# Mutating an antibody Fv against a KTSC domain protein

The starting design is an antibody Fv that sits with all six CDR loops against the target, a KTSC domain-containing protein from Acetobacter orientalis.

Target: MLFNTIVTRPLMISGSSVISSAEYDASILELTITFRRGQTYTYSGVSLKVAEGLEMATSPGAYYDARIRGHYTRS

Starting design: VH: QVQLVETGGGLVQPGGSLRLSCEASEINFQKSTDTWVRQAPGKGLEWVSLILGNTLIALSDSLKGRFTVSRDNSKNTMNLEMNSLRAGDTAVYYCARRWYDDGEYKDVWGQGTTVTVSS VL: AIQLTQSPSSLSASVGDRVTITCQATHDIEDSLNWYQQKPGKAPKLLIYDANKLYTGVPSRFSGSGFGTTFTFTISSLQPEDIATYFCHQDYTLSGIFGPGTKVEIK

The two are predicted to dock like this:
């Protein structure tokens, strides 16, 4: 799977008191989350399904805590 | 409630071009994953392309360079531009959309549009 | 790239029988495996998503299980309206491929 343009794309995150923004690179399965407290972390091996779930969740913060936090290599 | 309708299919000669459109009946889906999937007569389902949001686009490796996919959220449409068509591209083309509606998972398919490539 | 296989490729069973279909992935896809039903001339319909979650409105005789690379789809009591081809599908990566399908017929 290859794109003509290499783009880390923003996820449309809304309604979160915890997460400020997120970007997903589908070519390498990396999710980068910037928290409202100012920290930015990159998670490796994050599937398309998980990235979709975060973007589409009613509560992105709760989704992060349940599905992402502690489940992936973080840097 | 959401319905998808594919249009633009038809008979085309090898080397020709077609543009397929997928229109959704309900608007303002900014957080969905949209796909094109095709099925040749008597064959299985073959993934063609995916669009997540407005910016992430993937096409099947075998179709890159000949097909292009785009989405116009203002018209609530997804388009598949097909160039250099071959007999092997003959199929029913389905569009599909998946998303979460207030926590509930949704998966909707159109009825398909037929593309026939023959001389 | 991830490949999916299904077994059997086809089967015939009687009304009321338990039917089981297996899908194998070449890579660990966690629970990102879905099951679709397709009847002739119709679009596929989602039955099971995330390996084991029943889609809204789908009868409870349909179920799924598995994690990682091996997944199972079961019809607990086959009904006449279940004549169809069943496909597994992965949405772990952007290349959301389908398995080759399993055709289910009534004896």
């Amino acid at each position: 799977m290859l794109f003509n343009t290499i783009v880390t794309r923003p996820l449309m995150i809304s309604g979160s008191s915890v997460i400020s923004s997120a970007e997903y690179d589908a070519s390498i399965l990396e999710l980068t989350i910037t928290f409202r407290r100012g920290q930015t972390y990159t998670y490796s091996g994050v599937s398309l399904k998980v990235a979709e779930g975060l973007e589409m969740a009613t509560s992105p913060g709760a989704y992060y805590d349940a599905r992402i936090r502690g489940h992936y290599t973080r840097s | 409630q959401v319905q998808l309708v594919e249009t633009g299919g038809g008979l085309v000669q090898p080397g020709g071009s077609l543009r397929l459109s997928c229109e959704a009946s309900e608007i303002n889906f900014q957080k969905s994953t949209d796909t094109w999937v095709r099925q040749a007569p008597g064959k299985g389902l073959e993934w063609v392309s995916l669009i997540l949001g407005n910016t992430l686009i993937a096409l099947s490796d075998s179709l890159k360079g000949r097909f292009t996919v785009s989405r116009d959220n203002s018209k609530n449409t997804m388009n598949l531009e097909m160039n250099s068509l071959r007999a092997g591209d003959t199929a029913v083309y389905y569009c599909a959309r998946r998303w979460y509606d207030d926590g509930e998972y949704k998966d909707v398919w159109g009825q398909g549009t037929t593309v026939t490539v023959s001389s | 790239a991830i490949q999916l296989t299904q077994s059997p490729s086809s089967l015939s069973a009687s009304v009321g029988d338990r039917v089981t279909i297996t899908c194998q992935a070449t890579h660990d896809i966690e629970d990102s495996l879905n099951w679709y039903q397709q009847k002739p001339g119709k679009a596929p319909k989602l039955l099971i998503y995330d390996a084991n979650k029943l889609y809204t409105g789908v009868p409870s005789r349909f179920s799924g299980s598995g994690f990682g690379t091996t997944f199972t789809f079961t019809i607990s009591s086959l009904q006449p309206e279940d004549i169809a081809t069943y496909f597994c599908h992965q949405d772990y990566t952007l290349s959301g491929i389908f398995g080759p399908g399993t055709k289910v017929e009534i004896k």

Binder residues are labelled HC (heavy chain) or LC (light chain), and unlabelled residues belong to the target. Numbering is sequential along each chain. Every structure and binding outcome here is a computational prediction, with nothing measured.

HC Arg98 and HC Thr33 hold the helical Glu52 through a salt bridge and a hydrogen bond. HC Tyr100 rests against Met56, and CDR-H2 gathers around Arg9. LC Asp50 and LC Asp91 both pair with Lys49, LC Glu30 pairs with Arg67, and the CDR-L3 backbone hydrogen-bonds to that of Leu48 and Lys49.

Each mutant is built on and compared with the template, meaning the best design so far.

## 1. LC D50Q and LC D91Q

With LC D50Q and LC D91Q together, predicted binding is far weaker. The mutant has no reliable pose to inspect. Glutamine is neutral, so removing both salt bridges to Lys49 at once is a plausible cause.

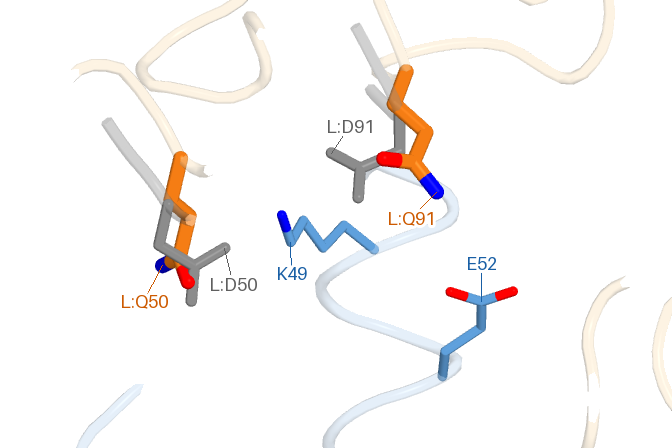
LC D50Q and LC D91Q near Lys49 and Glu52, with old side chains gray, new ones orange and target residues blue. Each close-up shows one of several predicted models, with close polar atoms joined by dashes; the text follows the consensus of the predictions, so the two can differ.

## 2. HC L52F

HC L52F scores above the template and replaces it. The leucine touched Arg9 and Glu52, with a backbone hydrogen bond to Arg9. Phenylalanine gives up that bond but keeps both contacts and adds Leu11, Leu48, Ala51 and Glu55. The ring probably fills this partly hydrophobic patch more completely. Elsewhere, LC Glu30 gains a hydrogen bond to Tyr72, while HC Thr55 loses one to Arg9.

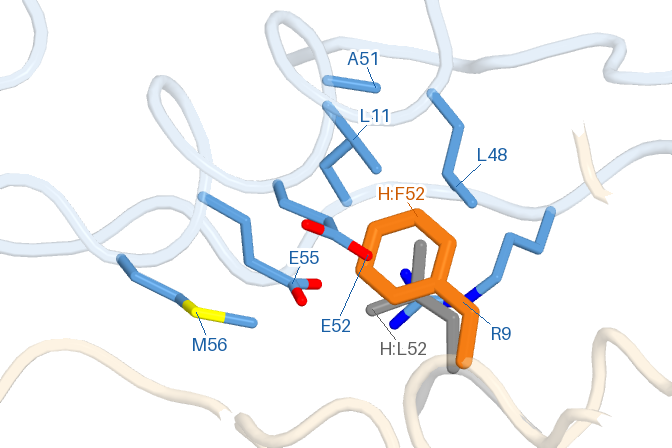
HC L52F among Arg9, Leu11, Leu48, Ala51, Glu52 and Glu55.

## 3. HC F52H and HC I57L

Combining HC F52H with HC I57L makes predicted binding much weaker. The template has broad phenylalanine packing and a backbone hydrogen bond between HC Ile57 and Thr5. The mutant cannot be placed with confidence, so its contacts offer no explanation.

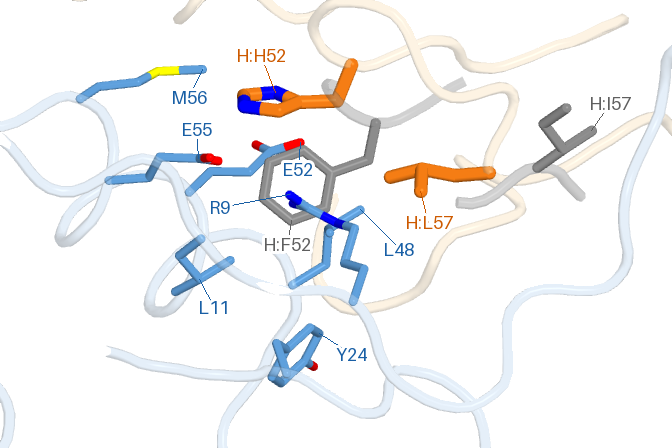
HC F52H and HC I57L with Arg9, Leu11, Tyr24, Leu48 and Glu52.

## 4. HC K31Y

The HC K31Y mutant scores far below the template. Lysine lay against Met12 and hydrogen-bonded to its backbone, whereas tyrosine only grazes Met12 and Met56. A flexible, amine-tipped chain seems to reach this target loop better than a rigid ring.

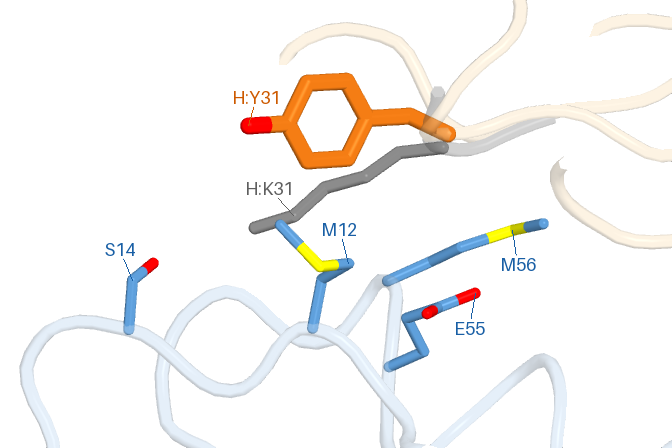
HC K31Y beside Met12, Ser14, Glu55 and Met56.

## 5. LC Y92F and LC S95N

Predicted binding is stronger with LC Y92F and LC S95N, and both carry forward. LC Phe92 lacks the tyrosine's hydrogen bond to the Gly45 backbone, but retains its packing against Leu29 and Ser47 and its backbone bond to Leu48. LC Ser95 brushed Phe3, while the asparagine has no lasting contact. HC Lys31 picks up packing against Glu55, and HC Tyr105 leaves Lys49. These changes do not clearly explain the gain.

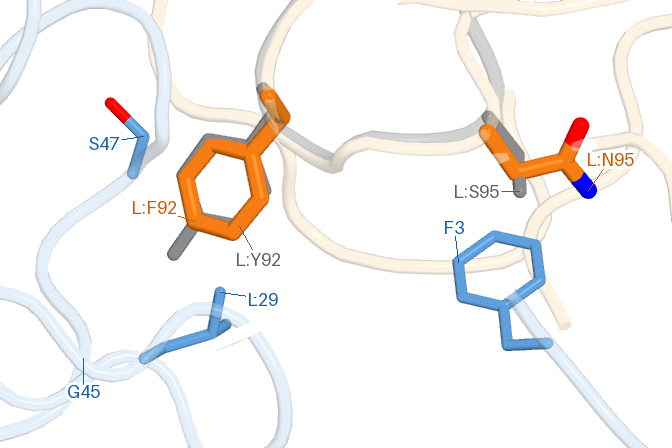
LC Y92F and LC S95N with Phe3, Leu29, Gly45 and Ser47.

## 6. HC D102I and LC S32T

HC D102I plus LC S32T scores about level with the template, so neither is kept. HC position 102 hardly reaches Thr58 with either residue. LC Thr32 packs against Lys49, which the serine only skimmed. HC Tyr105 also gains packing on that lysine while LC Asp91 loses it, so the changes may cancel.

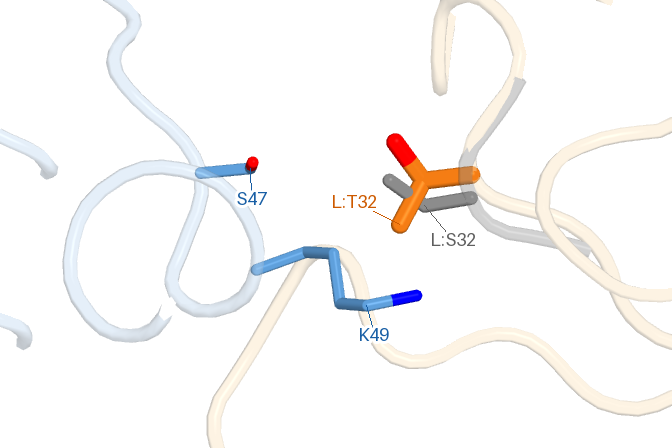
LC S32T next to Ser47 and Lys49.

## 7. HC F52H

On its own, HC F52H gives far weaker predicted binding. Histidine stays against Glu52 and Glu55 and hydrogen-bonds to the latter, but loses Arg9, Leu11, Leu48 and Ala51. The polar bond apparently cannot repay the lost hydrophobic packing. This mutation could be enough to explain mutant 3.

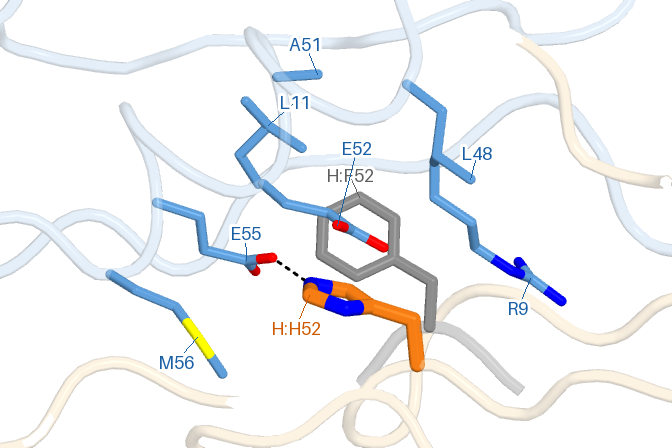
HC F52H among Arg9, Leu11, Leu48, Ala51, Glu52 and Glu55.

## 8. HC L50F and HC L56F

Together, HC L50F and HC L56F score far below the template. HC Phe50 meets Leu48 more fully than the leucine did, and HC Phe56 keeps Arg9 while trading Val7 for Ala26. However, HC Phe52 loses Ala51 and HC Lys31 stops packing against Glu55, suggesting that extra bulk in CDR-H2 disturbs its neighbours.

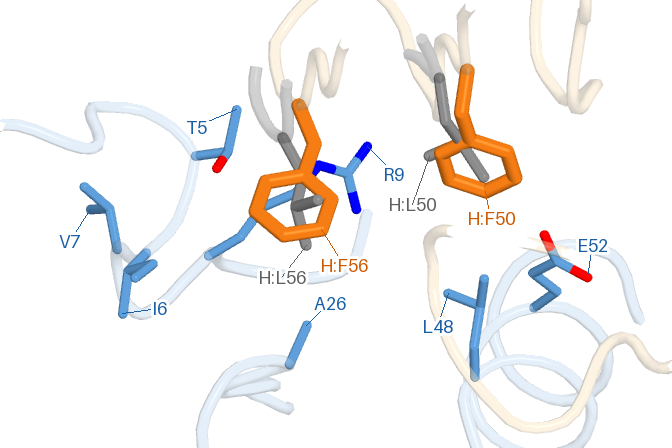
HC L50F and HC L56F with Val7, Arg9, Ala26 and Leu48.

## 9. HC Y100W and LC N95W

HC Y100W with LC N95W weakens predicted binding. HC Trp100 rests on Met56 as the tyrosine did, LC position 95 still has no stable partner, and HC Tyr105 regains Lys49. The contacts leave the drop unexplained.

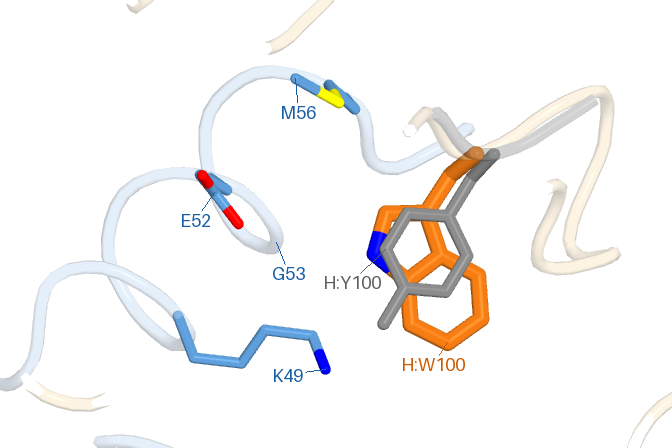
HC Y100W beside Lys49, Glu52, Gly53 and Met56.

## 10. HC K31Y and LC D91E

The mutant carrying HC K31Y and LC D91E scores far below the template. Tyrosine forfeits the lysine's packing and hydrogen bonds with Met12 and Glu55, and merely brushes Met56. LC Glu91 preserves the aspartate's interactions with Lys49 but brings its negative charge near Glu52. Both may hurt, though HC K31Y alone was already costly in mutant 4.

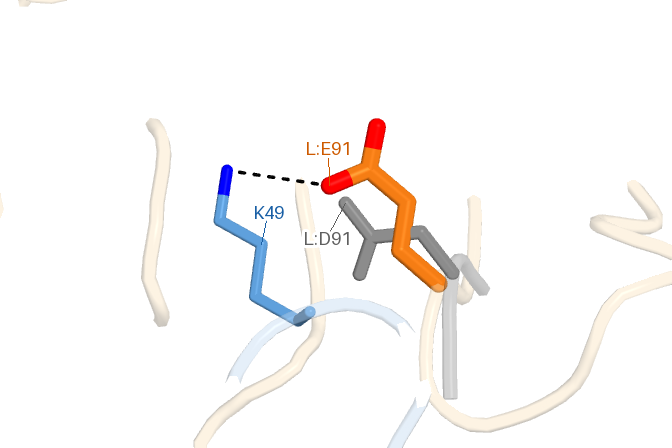
LC D91E next to Lys49.

## 11. HC F52P and LC L94W

Predicted binding is much weaker after HC F52P and LC L94W. Of the phenylalanine's partners, proline retains only Arg9. LC Trp94 keeps Ala26 but loses Leu48, and HC Lys31 no longer packs against Met12 or Glu55. Uncovering the hydrophobic surface around Leu48 probably contributes.

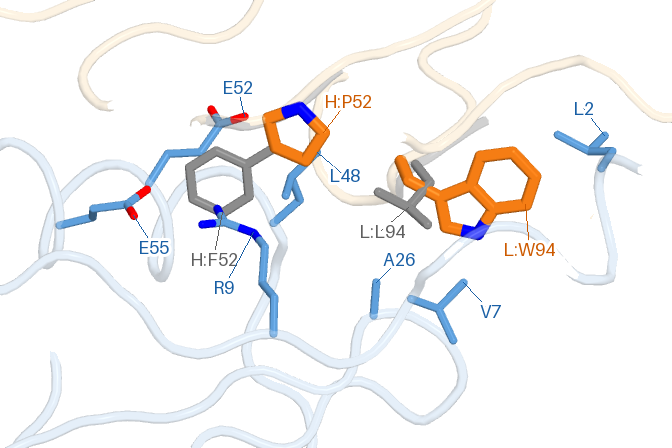
HC F52P and LC L94W with Arg9, Ala26, Leu48, Glu52 and Glu55.

## 12. HC F29S

HC F29S leaves predicted binding essentially unchanged and is not kept. Neither side chain at this CDR-H1 position steadily touches the target, which likely explains the tolerance. HC Thr33 loses its packing against Glu52 at no evident cost.

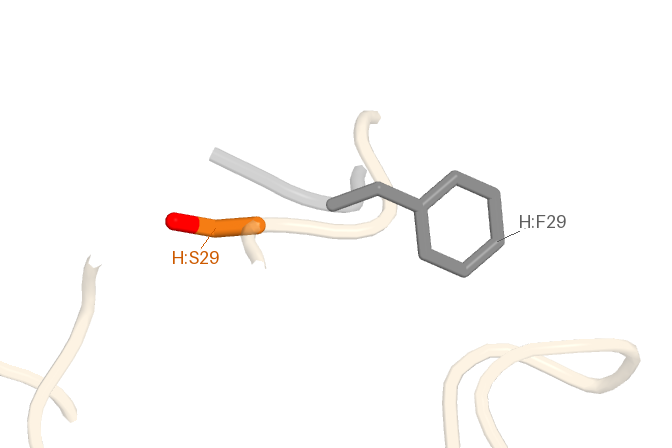
HC F29S, with no target residue close enough to draw.

## 13. HC T33Y and LC F92M

HC T33Y paired with LC F92M scores far below the template. HC Tyr33 swaps the threonine's hydrogen bond to Glu52 for bonds to Arg9 and Glu55, and lies against Glu52 and Met56. LC Met92 keeps Ser47 and Leu48 but loses Leu29. The pose shifts: HC Phe52 trades Leu11 for Met12, and HC Lys31 loses its packing. The larger residue at HC position 33 may be displacing the Fv, but neither mutation is tested alone.

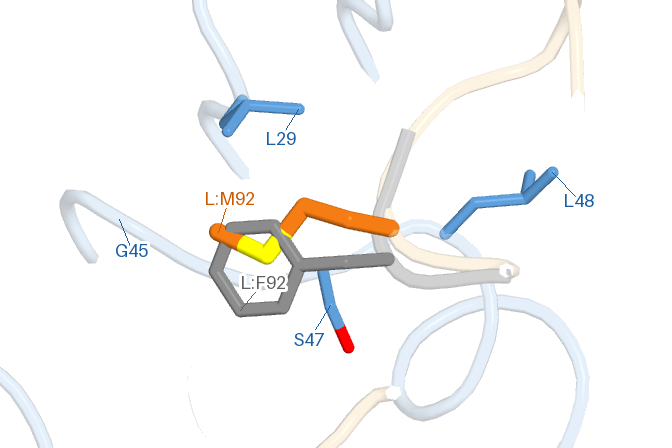
LC F92M near Leu29, Gly45, Ser47 and Leu48.

## 14. HC F52H and HC T55R

With HC F52H and HC T55R, predicted binding is far weaker. Histidine hydrogen-bonds to Arg9 and Glu55, yet again misses Leu11, Leu48 and Ala51. HC Thr55 bonds to Arg9 in this template, whereas the arginine only skims Ile6. As in mutant 7, polar bonds seem a poor substitute for the phenyl ring.

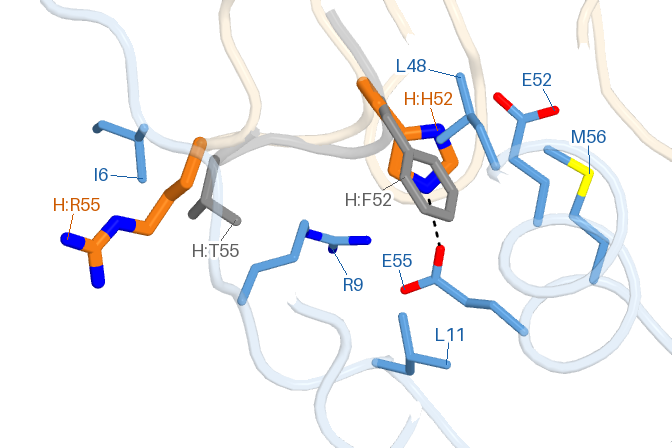
HC F52H and HC T55R with Ile6, Arg9, Leu11, Leu48 and Glu55.

## 15. LC D50R

LC D50R scores below the template. The charge reversal removes a salt bridge to Lys49 and places an arginine near Arg67. LC Glu30 loses its bridge to Arg67, and HC Arg98 ends up close to Lys49. Lost attraction and added repulsion at this basic patch are the likely causes.

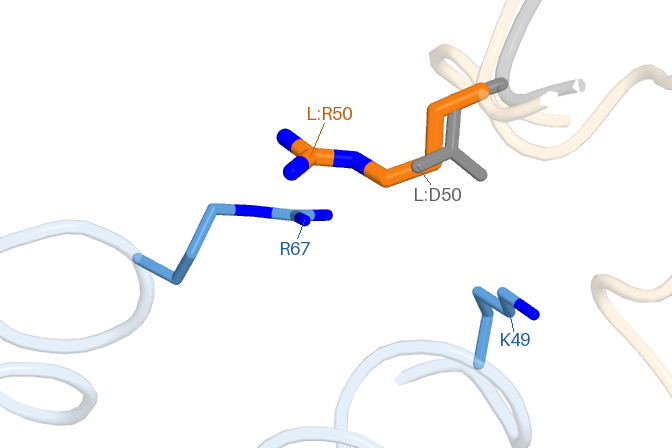
LC D50R with Lys49 and Arg67.

## 16. HC Y100I and LC D91T

HC Y100I and LC D91T make predicted binding stronger, and both join the template. Isoleucine takes over the tyrosine's contact with Met56. LC Thr91 keeps the backbone bond to Lys49 but gives up the salt bridge and packing. LC Asp31 now bridges to that lysine, and LC Ser32 and LC Asp50 pack against it. Keeping acids around Lys49 may be what separates this from mutant 1, although the gain cannot be assigned to either mutation.

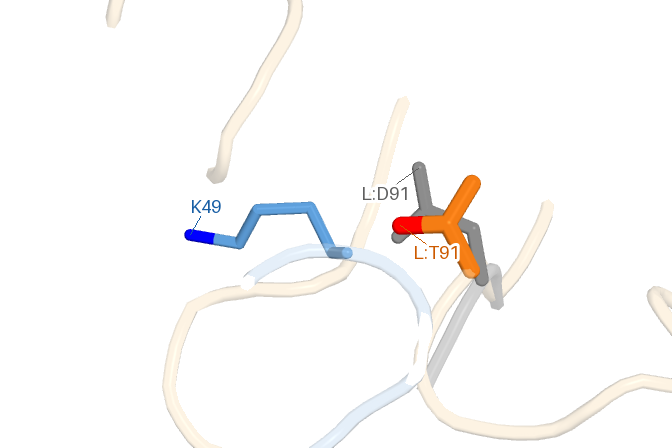
LC D91T next to Lys49.

## The final design and what the target wants

Mutant 16 is the best design overall, with far stronger predicted binding than the start. It carries HC L52F and HC Y100I, plus LC D91T, LC Y92F and LC S95N.

Final design: VH: QVQLVETGGGLVQPGGSLRLSCEASEINFQKSTDTWVRQAPGKGLEWVSLIFGNTLIALSDSLKGRFTVSRDNSKNTMNLEMNSLRAGDTAVYYCARRWIDDGEYKDVWGQGTTVTVSS VL: AIQLTQSPSSLSASVGDRVTITCQATHDIEDSLNWYQQKPGKAPKLLIYDANKLYTGVPSRFSGSGFGTTFTFTISSLQPEDIATYFCHQTFTLNGIFGPGTKVEIK

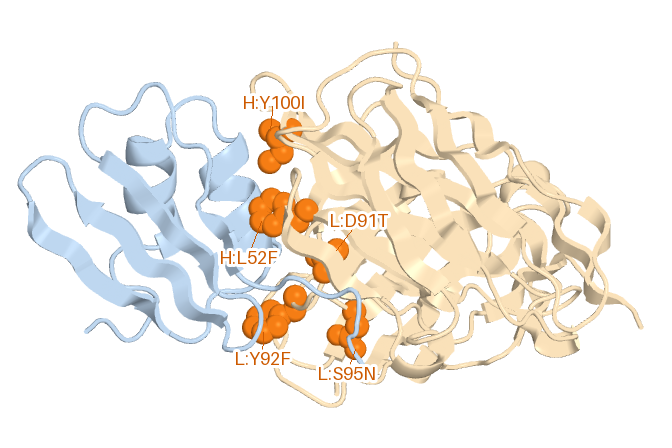
The final complex, with the target pale blue, the binder pale orange and side chains that differ from the start as orange spheres.

Most clearly, the predictions favor phenylalanine at HC position 52, covering Leu11, Leu48 and Ala51. Around it, they favor keeping leucines at HC positions 50 and 56 and LC position 94, and a flexible lysine at HC position 31 against Met12 and Glu55. The small HC Thr33 and positive HC Arg98 hold Glu52, while isoleucine at HC position 100 suffices for Met56.

On the light chain, the models favor acids at positions 30, 31 and 50 facing Lys49 and Arg67. LC Thr91 and LC Phe92 supply backbone hydrogen bonds to Lys49 and Leu48, with the ring also covering Leu29 and Ser47. LC position 91 can apparently be neutral when other acids serve Lys49.

The predictions argue against histidine at HC position 52, tyrosine at HC position 31, a positive charge at LC position 50, and neutralizing LC positions 50 and 91 together. Paired mutations also suggest avoiding proline at HC position 52 and extra aromatic bulk around the hydrophobic patch.